# Side-chain preferences at a nanobody interface with a DUF4926 protein

## The target and its site

The target is a DUF4926 domain-containing protein from Gammaproteobacteria, and the binder is a 120-residue nanobody (VHH). No binding was measured: every structure and outcome here is a computational prediction.

Target sequence: MCLGCFKSLREYDVVKVITEVKEQPKIEIGDIGTILLIFNNGEAFEVENILNNGDTKWQSTLTRKQIKWVKASE

Starting nanobody: QVQLQESGGGLVQAGGSLRLSCAASGSISDAYRVGWYRQAPGKEREQVAGIFKNGRTYYADSVKGRFTISRDNDTVYLQMNSLKPEDTAVYYCAARYISRGEYYERYDYWGQGTQVTVSS

Co-folded model of the target and the binder:
Amino acid sequence: MCLGCFKSLREYDVVKVITEVKEQPKIEIGDIGTILLIFNNGEAFEVENILNNGDTKWQSTLTRKQIKWVKASE
Amino acid sequence: QVQLQESGGGLVQAGGSLRLSCAASGSISDAYRVGWYRQAPGKEREQVAGIFKNGRTYYADSVKGRFTISRDNDTVYLQMNSLKPEDTAVYYCAARYISRGEYYERYDYWGQGTQVTVSS
Repeated sequence: MCLGCFKSLREYDVVKVITEVKEQPKIEIGDIGTILLIFNNGEAFEVENILNNGDTKWQSTLTRKQIKWVKASE
Repeated sequence: QVQLQESGGGLVQAGGSLRLSCAASGSISDAYRVGWYRQAPGKEREQVAGIFKNGRTYYADSVKGRFTISRDNDTVYLQMNSLKPEDTAVYYCAARYISRGEYYERYDYWGQGTQVTVSS
């Protein structure tokens, strides 16, 4: 069993959006984001997606159900 | 407000090295992320490297193994080794902040840029 697969998400972990985010059309399923802040007892995450040119595509508060862990901060 | 100033650019022969610095007039240590970007004439600005407050780094594929980002107090550095003519560009640093206030507002500051020219 992979213990790392069950770890809590940490600040600056890379995540992927896996659900539609209602009323936020800039957020697309498959978008890669970085966790900036964690709150609500680890159930809510402030996430940003930054484009290659450095512009912010979006920033939003997402729940654990809306995201999938991609990799640790390193 | 924070003002960023890049330094360390210049003219260098291919295969050479340069070290860029990004210094802040305010606290850069509170930035959750500091990044280096570059823009060559006629091209869109692109990510080069970055460092998070926790020390995590990231690099564009085109510079991996040649460039190293690091931080020392209120200065962020970009060590550029094995430079190639295609690394010629204006290099910018950007510092990114987020407030923990009512709305988790983000704000960014960008430097004015420093020219790097790599000759053959």

Numbering is sequential along each chain and follows no antibody scheme. Residues belong to the binder unless identified as the target's.

The site lies across several target strands, where hydrophobic Y12, L36, L37, F39 and I50 sit alongside acidic E46 and E48 and polar T34 and Q59. It extends onto the target's N52–T56 loop and its C-terminal S73 and E74. In the starting design, CDR1 reaches target E48, CDR2 gathers around target Y12, CDR3 covers target L37, and the framework meets the loop.

Each variant is built on, and compared with, the best design so far, called the reference.

## CDR1 and its neighbouring loops

The D30→S + R33→N + S99→R variant is predicted to bind much less strongly than the starting design. R33 forms a salt bridge with target E48 and rests against target I50, whereas the shorter, neutral asparagine only grazes target L37 in a shifted pose. Positions 30 and 99 make no lasting contact before or after.

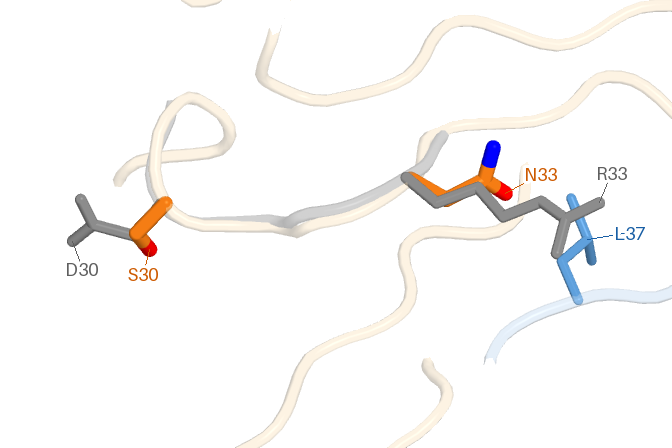
R33→N and D30→S near target L37, with the old binder laid onto the new pose; old side chains are gray, new ones orange and target residues blue. These views use one predicted model apiece and draw its polar contacts as dashes; only those that persist from model to model count as bonds in the text.

For D30→S + R33→N + K53→S, the predicted call is much worse. Position 33 leaves the interface, and the small serine at CDR2 position 53 gives up the lysine's packing against target Y12. The nanobody adopts a different pose.

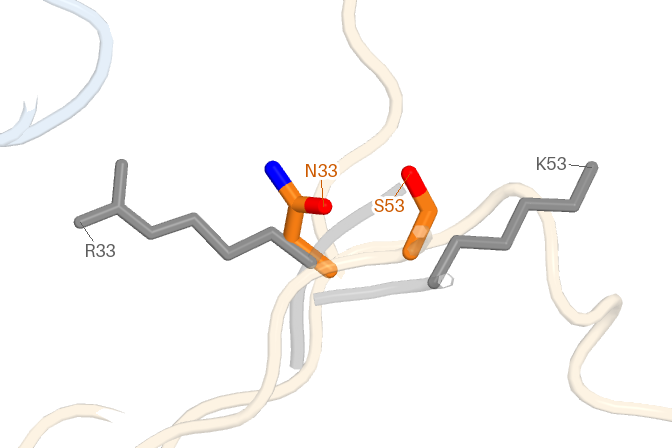
R33→N and K53→S, with the old binder laid onto the new pose and no target residue close enough to draw.

In terms of binding the target, D30→S + R33→N is expected to leave the binder about on par with the reference. The salt bridge to target E48 is therefore dispensable in this setting. The comparison implicates S99→R and K53→S in the preceding losses, at least when combined with this pair, although the contacts do not explain the effect at position 99. The starting design remains the reference.

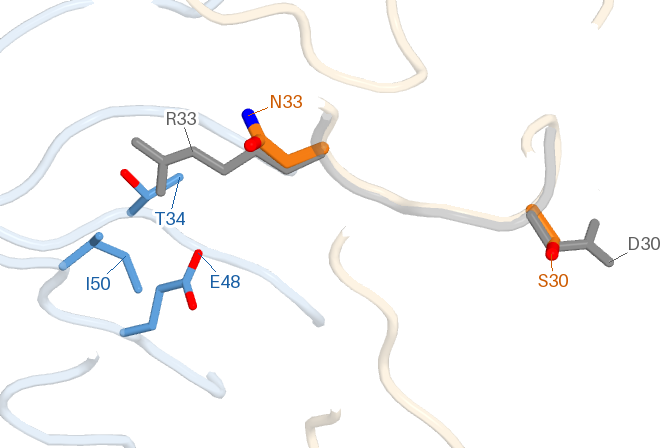
R33→N and D30→S with target T34, E48 and I50.

The Y32→W + T57→D variant is predicted to bind far more weakly, and no reliable pose emerges. Y32 lies against target Y12 and L36 and hydrogen-bonds to target E48, an arrangement the larger indole may not fit. Aspartate at 57 could also be repelled by nearby target E74, and the two effects cannot be separated.

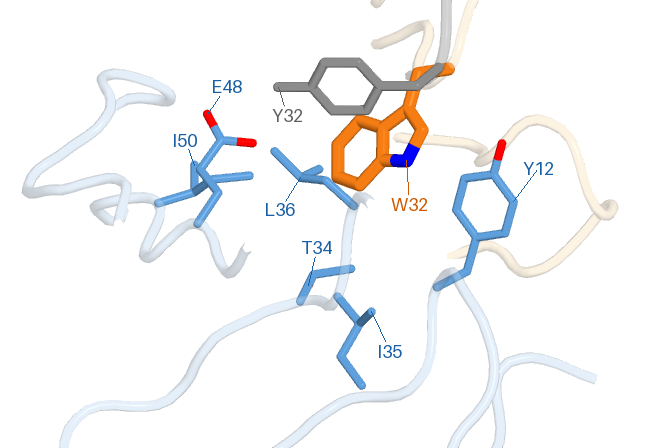
Y32→W among target Y12, T34, L36, E48 and I50.

## Aromatic and charged contacts of the CDRs

For F52→W + Y104→D, the computed call is worse. Y104 in CDR3 covers target L37, F39 and E46, and its backbone hydrogen-bonds to target Q59. Aspartate keeps only the contact with target L37 and brings a like charge close to target E46. In CDR2, W52 loses the phenylalanine's packing on target Y12 and merely brushes target T34. The R33 salt bridge also disappears, and new hydrogen bonds from R56 and R96 apparently do not compensate.

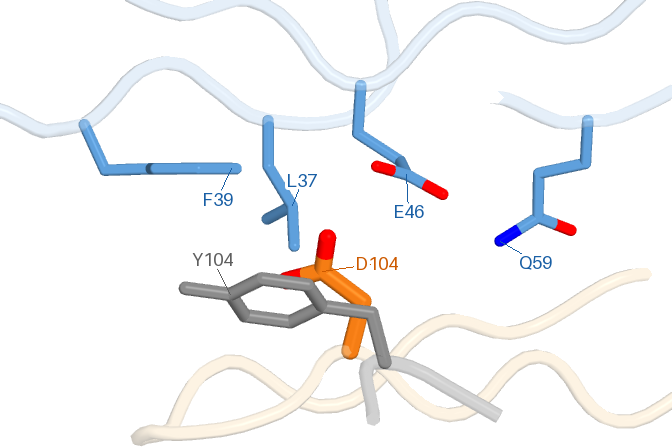
Y104→D beside target L37, F39, E46 and Q59.

R33→N + Y107→S is expected to make the binder far inferior to the reference. The pose changes, leaving N33 with only a glancing contact to target L37. Position 107 has no steady contact in either form. Since R33→N was tolerated alongside D30→S, the tyrosine may matter indirectly, perhaps by supporting CDR3.

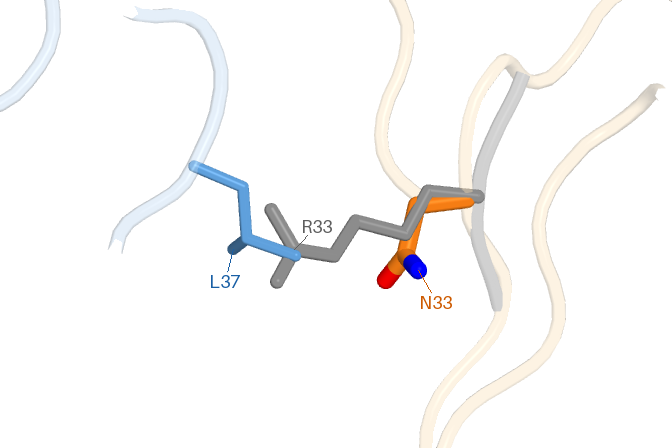
R33→N near target L37, with the old binder laid onto the new pose.

The N54→V + R56→M + R106→W variant is predicted to bind much less strongly and cannot be placed with confidence. N54 and R56 originally touch target Y12 and E74, respectively, while R106 forms a salt bridge with target E48 and a hydrogen bond with target T56. Replacing all three with hydrophobic residues plausibly leaves polar target groups without partners.

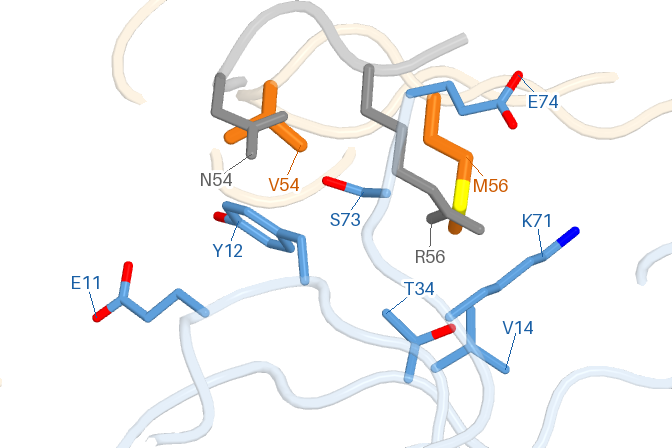
R56→M and N54→V near target E11, Y12, S73 and E74.

For Y32→M + F52→Q + R100→N, the predicted call is far worse, again without a dependable pose. The variant removes two aromatic rings that lie against target Y12, together with the arginine that pairs with target E11. Their individual shares in the loss are unknown.

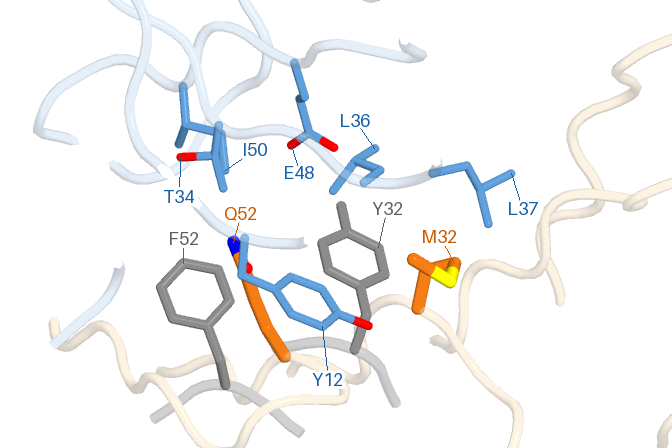
Y32→M and F52→Q with target Y12, T34, L36, L37 and E48.

In modelled binding, F52→N + Y104→F leaves the binder roughly level with the reference, which is retained. F104 reproduces the tyrosine's contacts with target L37, F39, E46 and Q59, suggesting that the hydroxyl is unnecessary. N52 trades packing on target Y12 and T34 for marginal contacts, and the R33 salt bridge is lost. Meanwhile Y58 gains packing on target E74, and R106 on target E48.

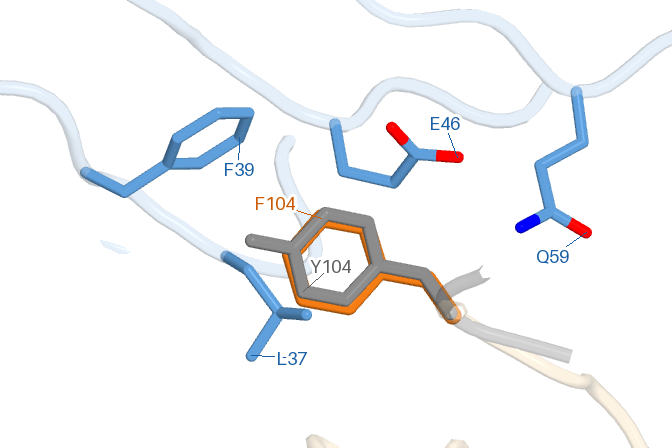
Y104→F against target L37, F39, E46 and Q59.

The S99→G + Y104→F variant is predicted to bind more strongly and becomes the reference. F104 again preserves the ring's contacts, this time with F52 in place, and R106 gains a hydrogen bond to target Q59. Position 99 still has no steady contact. Glycine may let CDR3 settle more favourably, but neither substitution is tested alone.

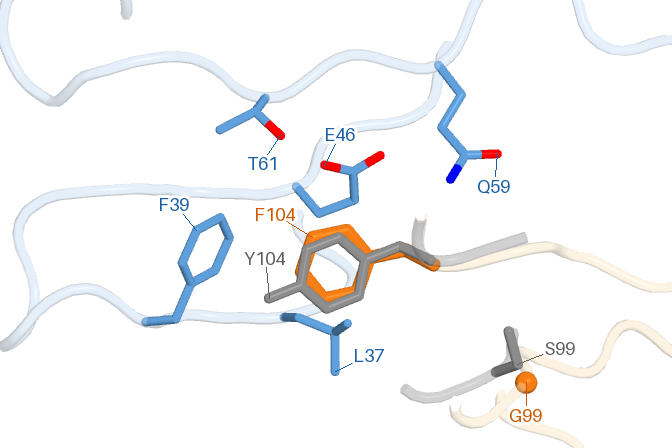
Y104→F and S99→G with target L37, F39, E46, Q59 and T61.

## The central strands and the flanking loops

For R33→Y + R96→Q, the computed call is much worse, with no reliable pose. R33 pairs with target E48, while R96 in CDR3 packs against target I50 and hydrogen-bonds to the backbone of target G54. Losing both positive charges near an acidic surface may be costly, as may the bulk of a ring at 33.

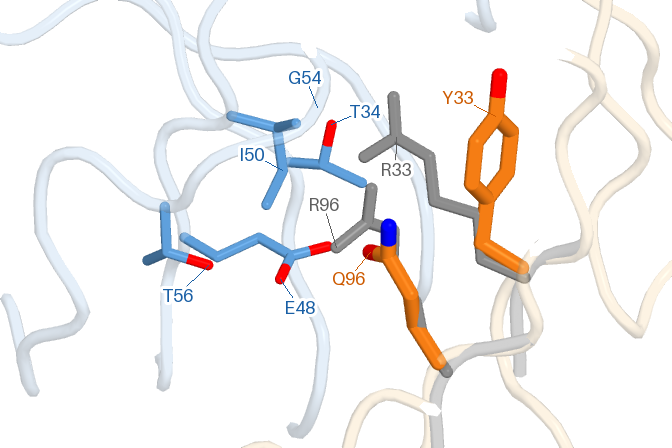
R96→Q and R33→Y laid onto the earlier pose, with target T34, E48, I50, G54 and T56.

Y32→N + I98→M is expected to make the binder superior to the reference, and both substitutions are carried forward. N32 exchanges the tyrosine's broad packing and its hydrogen bond to target E48 for a hydrogen bond to target Y12. Flexible, unbranched M98 keeps the isoleucine's hold on target L36 and L37, and R33 gains a hydrogen bond to target T34. The pair may allow a closer fit, though the credit cannot be divided.

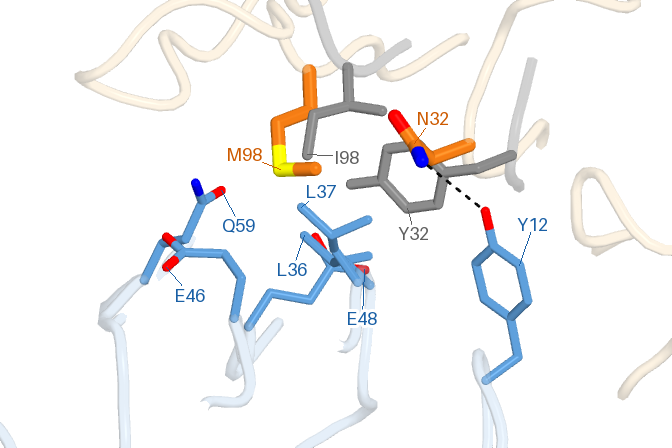
I98→M and Y32→N with target Y12, L36, L37, E46 and E48.

The F52→Q + Y59→K variant is predicted to bind far less strongly. F52 packs against target Y12, T34 and S73, but glutamine lies against target I50 in a shifted pose. K59, replacing a tyrosine that scarcely reaches target E74, makes a backbone hydrogen bond with target N52. R33 and Q47 find new partners in the same target loop, while R33 releases target T34 and framework Y37 leaves target N53 and G54. The new hydrogen bonds seem a poor exchange for the original packing.

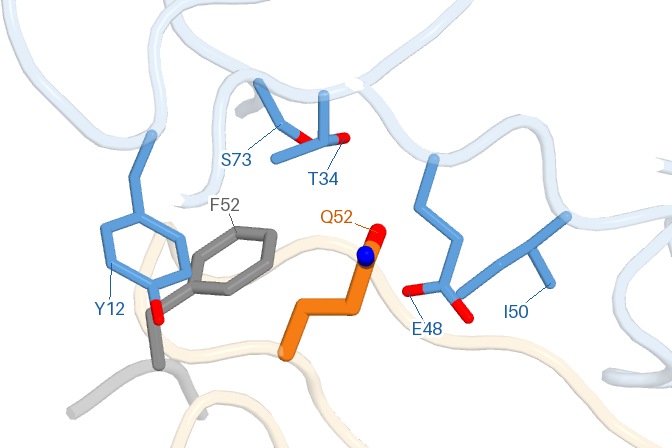
F52→Q with target Y12, T34, E48, I50 and S73.

For T57→S + R106→K, the predicted call is little difference, and the reference stands. S57 loses a backbone hydrogen bond with target E74. K106 rests on target T56, without the arginine's salt bridge to target E48 or hydrogen bond to target Q59, while M98 gains contact with target E46. These polar bonds thus appear expendable here.

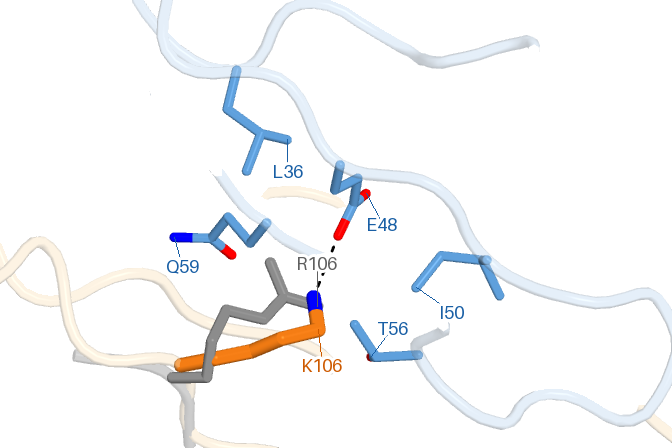
R106→K with target L36, E48, I50, T56 and Q59.

R33→Y + R56→Q is expected to leave the binder far inferior to the reference, and its pose is uncertain. In the reference, R33 bonds to target T34 and E48, and R56 forms a salt bridge with target D13 despite lying near target R10. Neither replacement can pair by charge. This is another large loss involving tyrosine at 33, though again with an accompanying substitution.

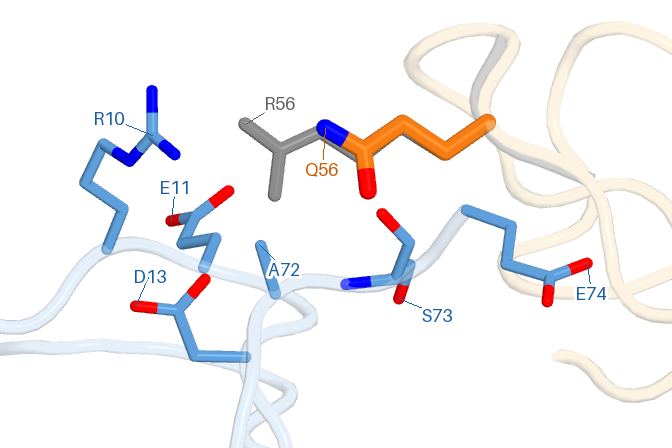
R56→Q laid onto the earlier pose, with target R10, E11, D13, S73 and E74.

## CDR2 around the target tyrosine and the CDR3 surface

The F52→I + K53→P + N54→G variant is predicted to bind less strongly. All three original residues pack against target Y12, but afterwards only P53 does so firmly. The pose shifts, R33 and Q47 form new bonds to the target's loop backbone, and Y37 loses its packing there. As with F52→Q + Y59→K, a looser hold on target Y12 accompanies rearrangement across the interface.

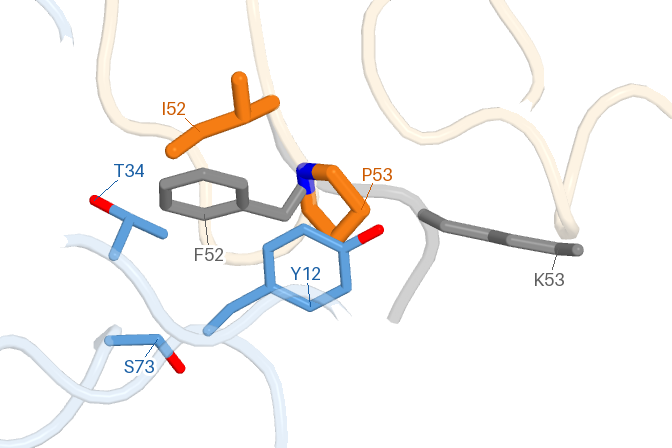
F52→I and K53→P with target Y12, T34 and S73.

For R33→G + M98→F, the computed call is far worse, and no trustworthy pose is found. Glycine removes the side chain that bonds to target T34 and E48. A rigid phenyl ring may also fit poorly where methionine lies over target L36 and L37, but either substitution could dominate.

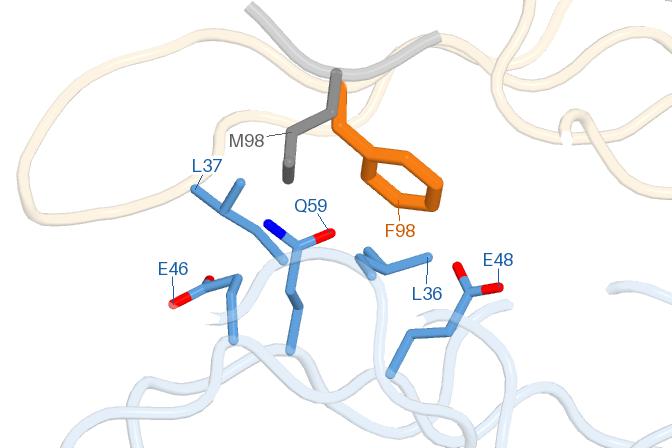
M98→F laid onto the earlier pose, with target L36, L37, E46, E48 and Q59.

N54→R + R56→K + F104→D is expected to make the binder much inferior to the reference, with no settled pose. The CDR2 substitutions alter the residues touching target Y12 and D13. Aspartate at 104 again replaces a ring on target L37 and F39 with a negative charge that would lie near target E46. This is a plausible cause, since both variants carrying it lose ground.

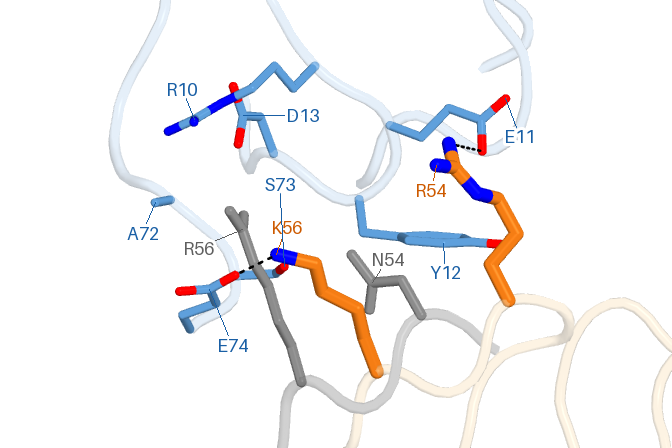
R56→K and N54→R with target R10, Y12, D13, S73 and E74.

The T57→S + Y59→K + R96→Y variant is predicted to bind more strongly and becomes the reference. Y96 preserves the arginine's packing on target I50 and its hydrogen bond to the backbone of target G54, so neither needs a positive charge. S57 only brushes target E74, and K59 makes no steady contact. Elsewhere, M98 gains packing on target E46 and R106 on target E48, D108 hydrogen-bonds to target T56, and framework E44 releases target N53. The ring at 96 may suit this partly hydrophobic spot, although its effect is not isolated. The tolerance of K59 here also points to F52→Q as the likelier cause of their earlier joint loss.

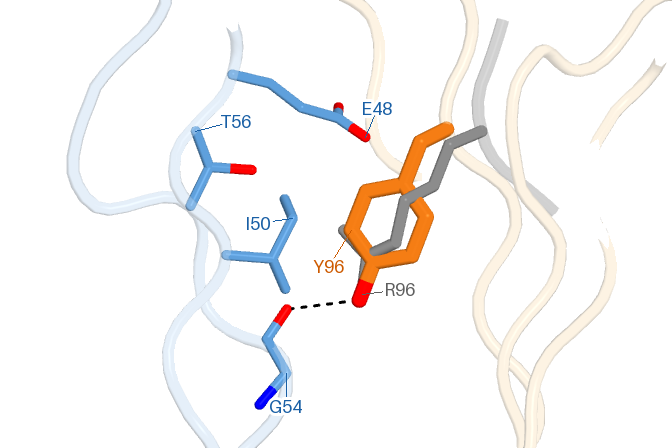
R96→Y with target E48, I50, G54 and T56.

## What the target asks of a binder

This last variant is the best overall. It carries Y32→N + T57→S + Y59→K + R96→Y + I98→M + S99→G + Y104→F, has a confidently modelled interface, and is predicted to bind far better than the starting design.

Final nanobody: QVQLQESGGGLVQAGGSLRLSCAASGSISDANRVGWYRQAPGKEREQVAGIFKNGRSYKADSVKGRFTISRDNDTVYLQMNSLKPEDTAVYYCAAYYMGRGEYFERYDYWGQGTQVTVSS

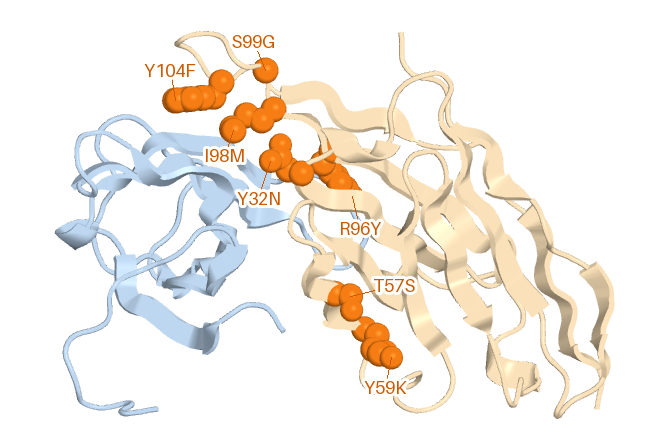
The final complex, with the target pale blue, the binder pale orange and side chains that differ from the start shown as orange spheres.

The predictions favour a CDR3 that covers the target's hydrophobic strands: phenylalanine at 104 over target L37 and F39, an aliphatic chain such as methionine at 98 over target L36 and L37, and tyrosine at 96 against target I50. Glycine suits the supporting position 99. Around target Y12, they favour keeping F52, K53 and N54 together, with a small hydrogen-bonding asparagine at 32. Framework Y37, R45, Q47 and W110 hold the target's N52–D55 segment, though they were never varied.

The best design keeps arginines at 33 and 106 to pair with target E48, although each could be replaced in one setting at little predicted cost. The predictions argue against aspartate at 104, arginine at 99, tyrosine or glycine at 33, larger rings at 32 and 98, and the loss of Y107 or R56. Because all substitutions were made in combination, these cautions apply most firmly to the combinations examined. Overall, the favoured binder keeps its packing on target Y12 and the hydrophobic strands, with polar contacts arranged around it.